# Editing a nanobody against Aste57867_14969

Our target was the eukaryotic protein Aste57867_14969, or possibly one domain of it.

Target sequence: MRQFHLLRNRYHCPTVNVEKLWSLVSEQTKTAAETSKDGKAPIIDVTKSGYFKVLGKGRLPAVPVIVKAKYFSQEAENKIKAVGGACLLTA

Starting nanobody, numbered sequentially along the chain: QVQLVETGGGLVQTGGSLRLSCKASGRTSDIRYDGWFRQAPGKERDFVAKIIIYSGLTTYADSVKGRFTISRDNASNMVYLLMNNLKPEDTAVYYCAAHVIDIYYGEVEEVRFYWGQGTQVTVSS

Predicted complex (target, then binder):
Amino acid sequence: MRQFHLLRNRYHCPTVNVEKLWSLVSEQTKTAAETSKDGKAPIIDVTKSGYFKVLGKGRLPAVPVIVKAKYFSQEAENKIKAVGGACLLTA
Amino acid sequence: QVQLVETGGGLVQTGGSLRLSCKASGRTSDIRYDGWFRQAPGKERDFVAKIIIYSGLTTYADSVKGRFTISRDNASNMVYLLMNNLKPEDTAVYYCAAHVIDIYYGEVEEVRFYWGQGTQVTVSS
Repeated sequence: MRQFHLLRNRYHCPTVNVEKLWSLVSEQTKTAAETSKDGKAPIIDVTKSGYFKVLGKGRLPAVPVIVKAKYFSQEAENKIKAVGGACLLTA
Repeated sequence: QVQLVETGGGLVQTGGSLRLSCKASGRTSDIRYDGWFRQAPGKERDFVAKIIIYSGLTTYADSVKGRFTISRDNASNMVYLLMNNLKPEDTAVYYCAAHVIDIYYGEVEEVRFYWGQGTQVTVSS
């Protein structure tokens, strides 16, 4: 007996890797962060782009960033901190 | 609040060396990286070097690569800039900077640089 794949989407957790984080903001924001002299660091809220969890695949540029997500893998957290950034959890 | 105090500036001949020091005090646990910037007369404040506390990763401006070395003693909150093979164009006021990201109960409270008073480096021909 096969009813539905009702649970297929219940635990759906869209993920984004650290290598793609900067693609979620405009080129203007990226350039401003790369050349910033005033200490501003952008907040990249991945949930606004439809992602819940940040994973650690790839490399981040050495530009500090504050990343907001529901979850972070340990590798992602380490890589974000390694460039001088910080991780924020959202409810 | 973070307070930064630079020392070690002075007058030096072309080809000489200096080591700048910076002591950070106050709420230093929120510092994510330290850096050195410099400002020549009539110019904007320019990036020189930074060091990230978590990873030890260093970054240098192209004009100083191979000649300057940034380092940090995390236990003492001291940051250093060793400047070798100095040139007249290195003449500037050098500023220590600390980049703070303060997160309190899941909210960003503060994101900014704190700056030292600056120390003069003069490189004579």

Everything said here about structure and binding comes from computational prediction rather than measurement.

## Y54F and V108A

We began with two edits together. In the binder's CDR2, Y54 hydrogen-bonded to the target's N78 and lay against helix residues N78, K81 and A82. In CDR3, V108 touched the target's I66 and L88.

The variant was far less likely to bind, by the model, and the starting design remained the parent, our best design so far. No reliable binding arrangement emerged. Phenylalanine lacks tyrosine's hydroxyl and alanine offers less hydrophobic surface than valine, so either loss could have mattered.

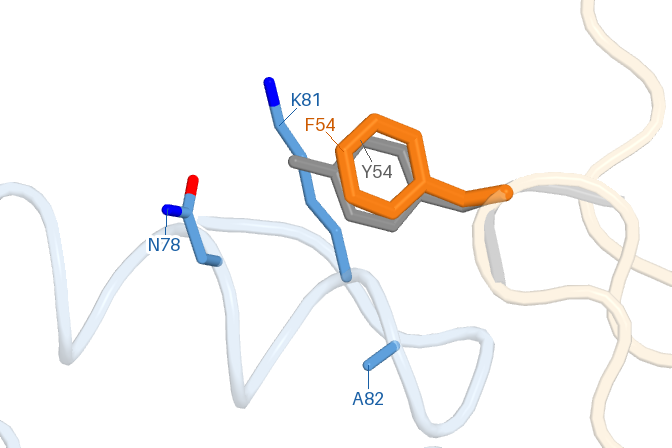
Y54F is overlaid on the parent's pose beside target N78, K81 and A82, with the old side chain gray, the new one orange and target residues blue. Dashes in these pictures mark polar contacts in a single prediction; the text counts only contacts that most of the models share.

## F113R

Next came F113 in CDR3, whose ring rested on the target loop at K37, D38 and G39.

Arginine here was predicted to destabilize the complex severely, and we kept the parent. The model could not place this variant with confidence. One plausible reason was the positive charge brought close to the target's K37.

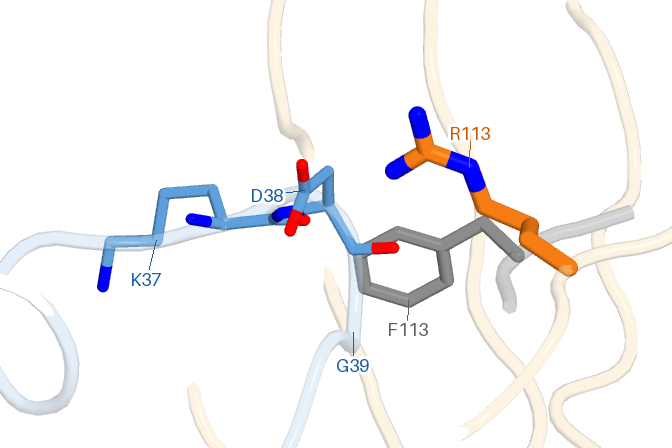
F113R is shown with target K37, D38 and G39.

## V111L

Nearby in CDR3, V111 touched the target's K40. What would one extra carbon do?

Leucine came out far behind in the prediction and was dropped. With no dependable structure to inspect, we could only suspect that a longer, purely hydrophobic side chain fitted poorly against this loop.

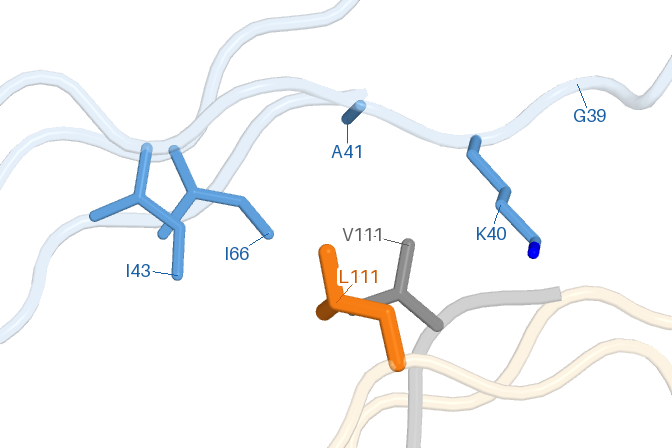
V111L appears among target G39, K40, A41, I43 and I66.

## H99R and V108Y

This step enlarged two CDR3 residues. H99 sat against the target's G39 and hydrogen-bonded to its backbone, while V108 met the target's I66 and L88.

By the model, binding became much less likely, so the parent stayed. The placement of the binder was uncertain. Arginine might have been repelled by the target's K40, or tyrosine might have crowded the valine's site, but the pair could not tell us which.

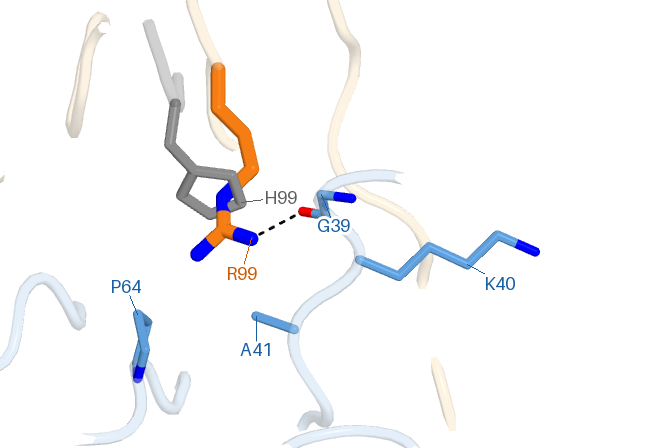
H99R is drawn with target G39, K40, A41 and P64.

## I52V and H99F

Here the binder's I52, in CDR2, lost a carbon where it touched the target's A82, V83 and G84. H99, the partner of the target's G39, became phenylalanine.

The pair fell far behind in the prediction, and neither edit was kept. Again there was no trustworthy structure. Phenylalanine cannot make histidine's side-chain hydrogen bond, which offered a possible explanation without clearing the valine.

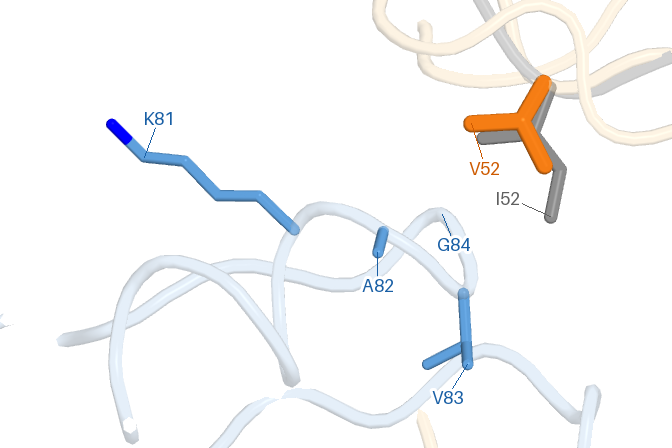
I52V is laid onto the parent's pose near target K81, A82, V83 and G84.

## V111N

We returned to the binder's V111, beside the target's K40, this time with a small polar amide.

This edit was predicted to stabilize the complex greatly, and the variant became the parent. N111 kept the K40 contact, reached the target's A41 and hydrogen-bonded to its backbone, although the binder's V108 lost touch with target L88. Loops often expose backbone groups that need a partner. Asparagine can supply one, as valine and leucine cannot, and that was the likely source of the gain.

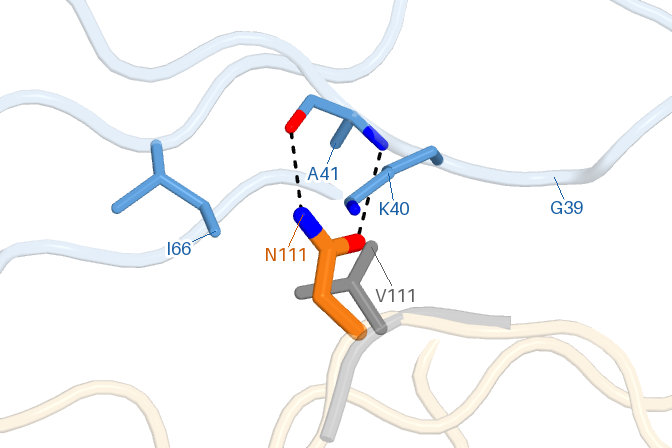
V111N is shown with target G39, K40, A41 and I66.

## R32I and E107F

Two charged binder residues now became hydrophobic. R32 in CDR1 lay against the target's G84, and E107 in CDR3 only grazed its L88.

The prediction put this variant far behind, and both edits were discarded. I32 still met G84, and F107 stayed at the fringe of L88. Elsewhere, the binder's H99 lost both its contact and its hydrogen bond with target G39, and its I101 left target G85. The harm may therefore have been indirect, through a shift of CDR3.

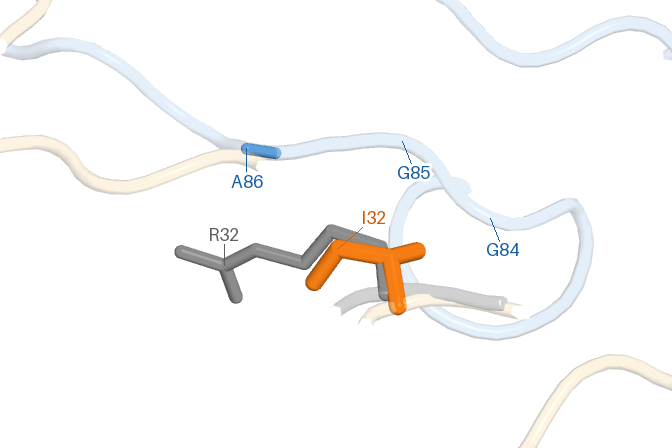
R32I appears beside target G84, G85 and A86.

## R32G and N111A

This step removed the binder's R32 side chain from beside target G84. It also shortened N111, which touched target K40 and A41 and hydrogen-bonded to the A41 backbone.

The result was less likely to bind, by the model, and the parent held. G32 made a backbone-to-backbone hydrogen bond with G84, and the binder's H99 reached target P64. But A111 merely brushed the loop, and the binder's Y54 lost target N78 and A82. The missing hydrogen bonds at A41 and N78 plausibly outweighed the gains.

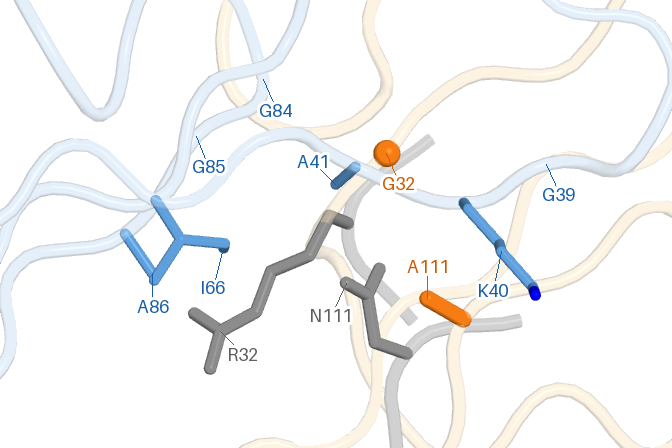
N111A and R32G are drawn with target G39, K40, A41, I66, G84, G85 and A86.

## I52V and E107H

In the parent, the binder's I52 touched target V83 and G84, and its E107 skimmed target L88. We now had valine at the first position and histidine at the second.

Together they came out ahead in the prediction, and both were carried forward. V52 kept the same partners, H107 remained peripheral, and the binder's L57 gained a contact with target V83. A smaller residue at 52 may have let CDR2 settle against the helix, though removing the negative charge at 107 could also have helped. Valine's success in this company pointed suspicion at H99F in the earlier pair.

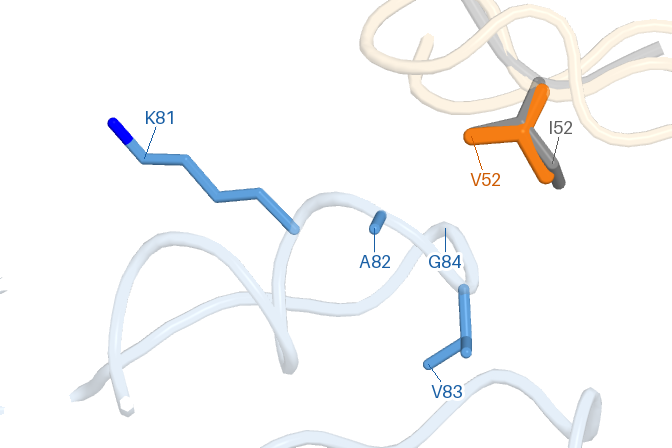
I52V is shown with target K81, A82, V83 and G84.

## Y54L

Now the binder's Y54 changed alone. It had covered target N78, K81 and A82, with a hydrogen bond to N78.

Leucine was predicted to destabilize the complex and was not kept. L54 touched only K81. This stretch of helix seemed to suit a broad ring with a polar tip, and leucine offered neither.

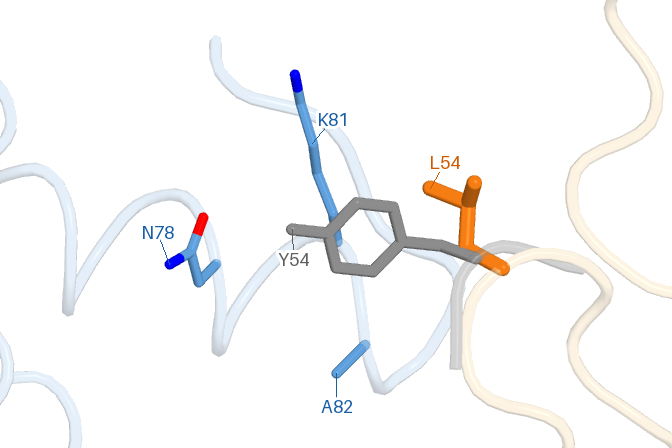
Y54L sits beside target N78, K81 and A82.

## N111A

We then saw the alanine edit by itself. The binder's N111 at this point touched target K40, A41 and I66 and retained its hydrogen bond to the A41 backbone.

Binding was far less likely, by the model, so asparagine stayed. A111 made only glancing contacts, and the binder's L57 lost target A62. Since valine, leucine and alanine had each fared poorly beside asparagine, the amide's hydrogen bond looked more important than size alone.

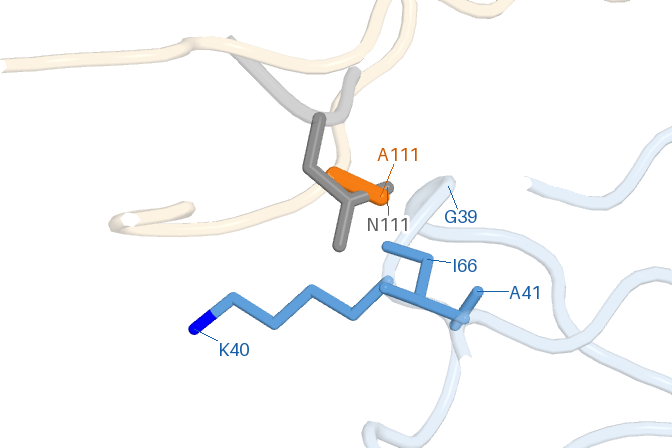
N111A appears with target G39, K40, A41 and I66.

## S55T and V108Y

In CDR2, S55 touched the target's A82 and hydrogen-bonded to its backbone. In CDR3, V108 rested on the target's I66. Both grew in this step.

The prediction was of a heavily destabilized complex, and the parent was retained. No convincing arrangement was found. Threonine keeps a hydroxyl but adds a methyl that might crowd the helix. V108Y had now appeared in two such variants, making its bulk suspect, though it was never tested alone.

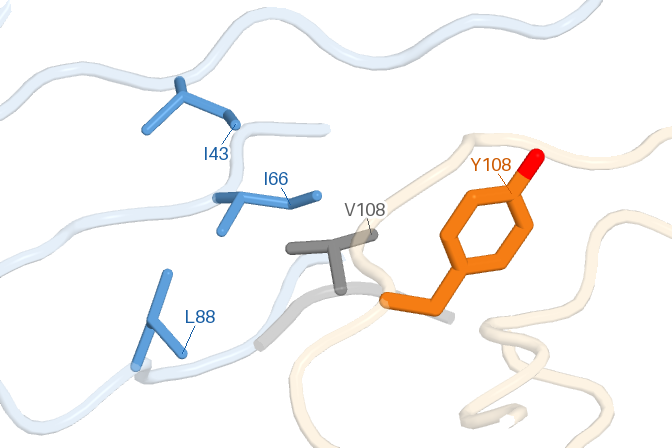
V108Y is overlaid on the parent's pose near target I43, I66 and L88.

## D102R and F113N

Both edits lay in CDR3. D102 had no consistent contact with the target, whereas F113 lay along the target's K37, D38 and G39.

This variant was more likely to bind, by the model, and took over as the parent. R102 still had no steady partner, and N113 only brushed G39. The binder's Y33 replaced its R32 against target G84, and its H99 gained target K40. These contacts did not clearly explain the improvement or divide the credit. They did suggest that the ring at 113 was dispensable, and that the earlier trouble with F113R lay in arginine's charge or length.

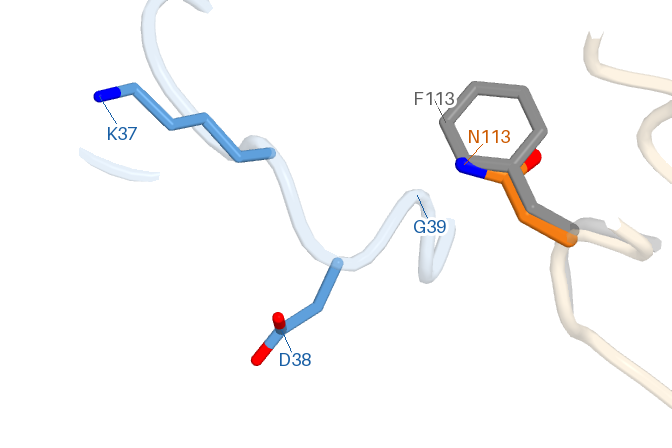
F113N is drawn with target K37, D38 and G39.

## V52Y and Y54W

What about larger side chains in CDR2? V52 touched target V83 and G84, while Y54 lay on target N78, K81 and A82 and hydrogen-bonded to N78.

The pair came out far behind in the prediction and was set aside. Y52 added a contact with target P64 and a hydrogen bond to the A62 backbone. W54 covered the same helix residues but lost the N78 hydrogen bond. Among other shifts, the binder's L57 left target A62 and V83. The bulk may have displaced neighbors, so new contacts at one position were no guarantee of a better whole.

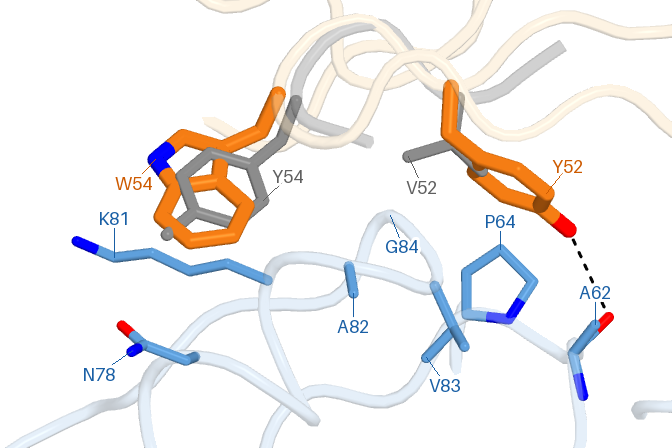
V52Y and Y54W appear with target A62, P64, N78, K81, A82, V83 and G84.

## G106F and N111F

Two phenylalanines entered CDR3. G106 had been just within reach of target L88 and L89. N111 had touched target K40, A41 and I66, hydrogen-bonding to the A41 backbone.

These edits were predicted to destabilize the complex, and we stayed with the parent. F106 reached target L89, T90 and A91, and the binder's Y33 and N113 gained hydrogen bonds to the target's backbone. F111 kept K40 and I66 but lost A41, while the binder's I101 left target G85 and its V108 traded I66 for L88. Losing the A41 hydrogen bond was again a likely cost, so the effect of F106 itself remained open.

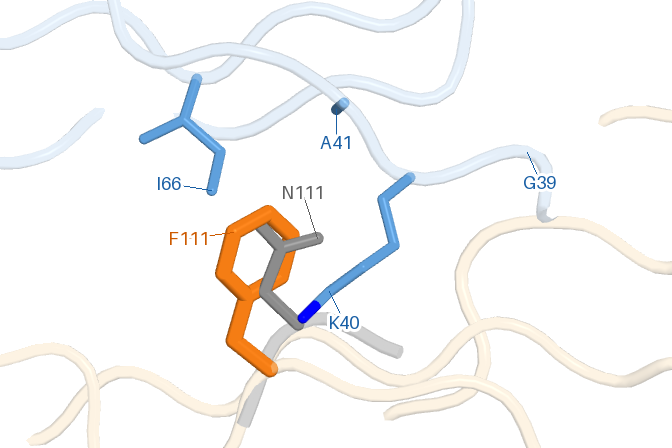
N111F is shown with target G39, K40, A41 and I66.

## Y33S and L57D

In CDR1, Y33 touched the target's P64 and G84. In CDR2, L57 touched its A62 and V83. Both became smaller and more polar.

The variant came out about level in the prediction, and the parent was unchanged. S33 had no lasting contact, and D57 only grazed target A82. However, the binder's R32 returned to G84, its H99 moved from K40 to P64, and its N113 hydrogen-bonded to the K37 backbone. Neighbors apparently made up for the losses.

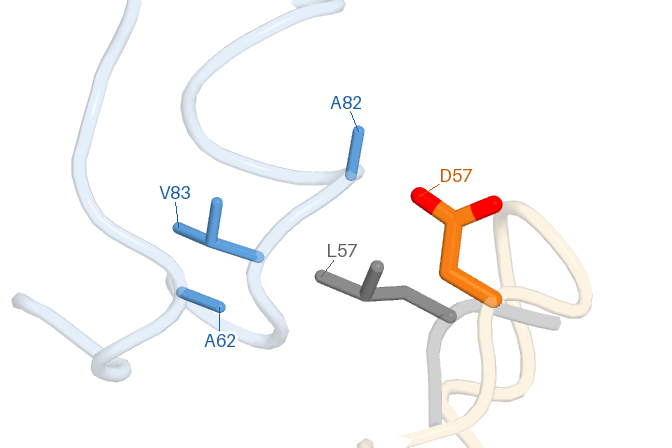
L57D appears near target A62, A82 and V83.

## I101L

This edit only moved a branch point. I101 in CDR3 had nestled against the target's I66, G85 and A86.

Leucine made binding less likely, by the model, and was rejected. L101 retained only I66. The binder's N113 gained target G39, but Y54 lost its hydrogen bond to target N78, H99 left K40, and V108 left I66. Isoleucine branches close to the backbone, and that shape probably fitted this surface and helped position its neighbors.

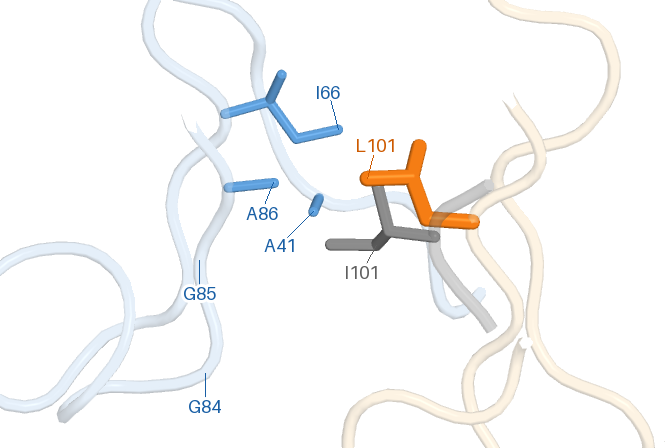
I101L is drawn among target A41, I66, G84, G85 and A86.

## H107W

The binder's H107, in CDR3, made only faint contact with target L88 and was exchanged for tryptophan.

Predicted stability was essentially unchanged, and histidine stayed. W107 was no more engaged with L88, although the binder's R32 regained target G84. This position probably faced mostly solvent, where a larger ring had little to offer.

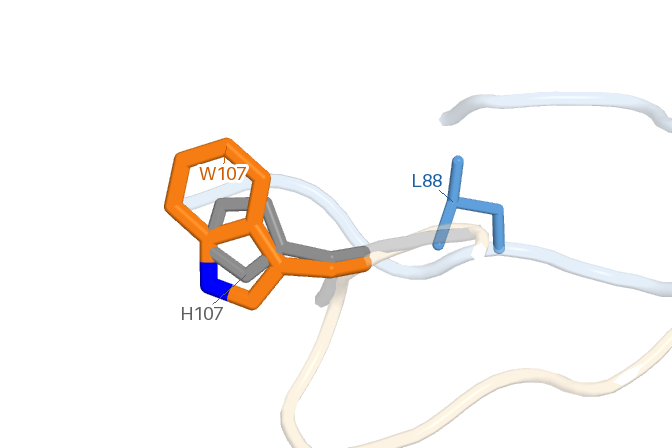
H107W is shown beside target L88.

## What this target wants from a binder

The best design carried I52V, D102R, E107H, V111N and F113N. It came out far ahead of the start in the prediction, with a confidently modelled interface.

Final nanobody: QVQLVETGGGLVQTGGSLRLSCKASGRTSDIRYDGWFRQAPGKERDFVAKIVIYSGLTTYADSVKGRFTISRDNASNMVYLLMNNLKPEDTAVYYCAAHVIRIYYGHVEENRNYWGQGTQVTVSS

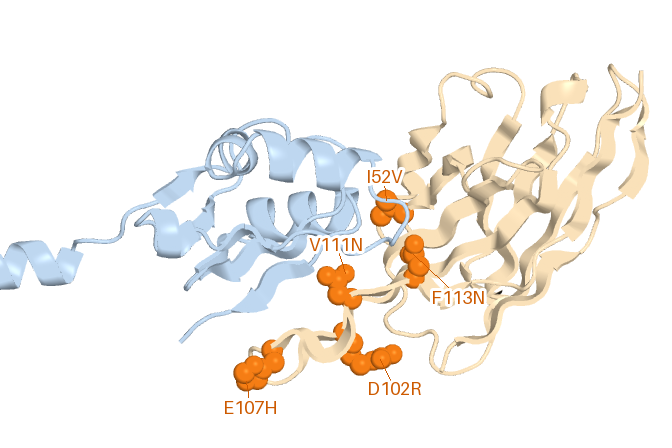
The final complex is shown with the target pale blue, the binder pale orange and the side chains that differ from the start as orange spheres.

The predictions favored polar partners for the target's exposed loop backbone. The clearest case was the binder's N111 at target A41, accompanied by H99 at target G39. Along the target's helix, they favored tyrosine at binder position 54 to cover N78, K81 and A82 and hydrogen-bond to N78. The binder's compact V52 lay against V83 and G84, and its S55 met the A82 backbone.

On the target's strands, the favored side chains were branched and hydrophobic: I101 against I66, G85 and A86, V108 against I66, and the untested I103 against L88. The binder's framework residue E44 formed a salt bridge with target K37, and its K50 hydrogen-bonded to the A62 backbone, though neither was edited. Binder positions 33 and 57 seemed tolerant when changed together, and 107 accepted either histidine or tryptophan.

The predictions argued against hydrophobic residues at binder position 111, leucine at 54 or 101, and arginine at 113. They also discouraged extra bulk at 52, 54 and 108 and replacing H99, though that evidence came only from paired edits. Overall, they favored a close fit and well-placed hydrogen bonds over larger side chains.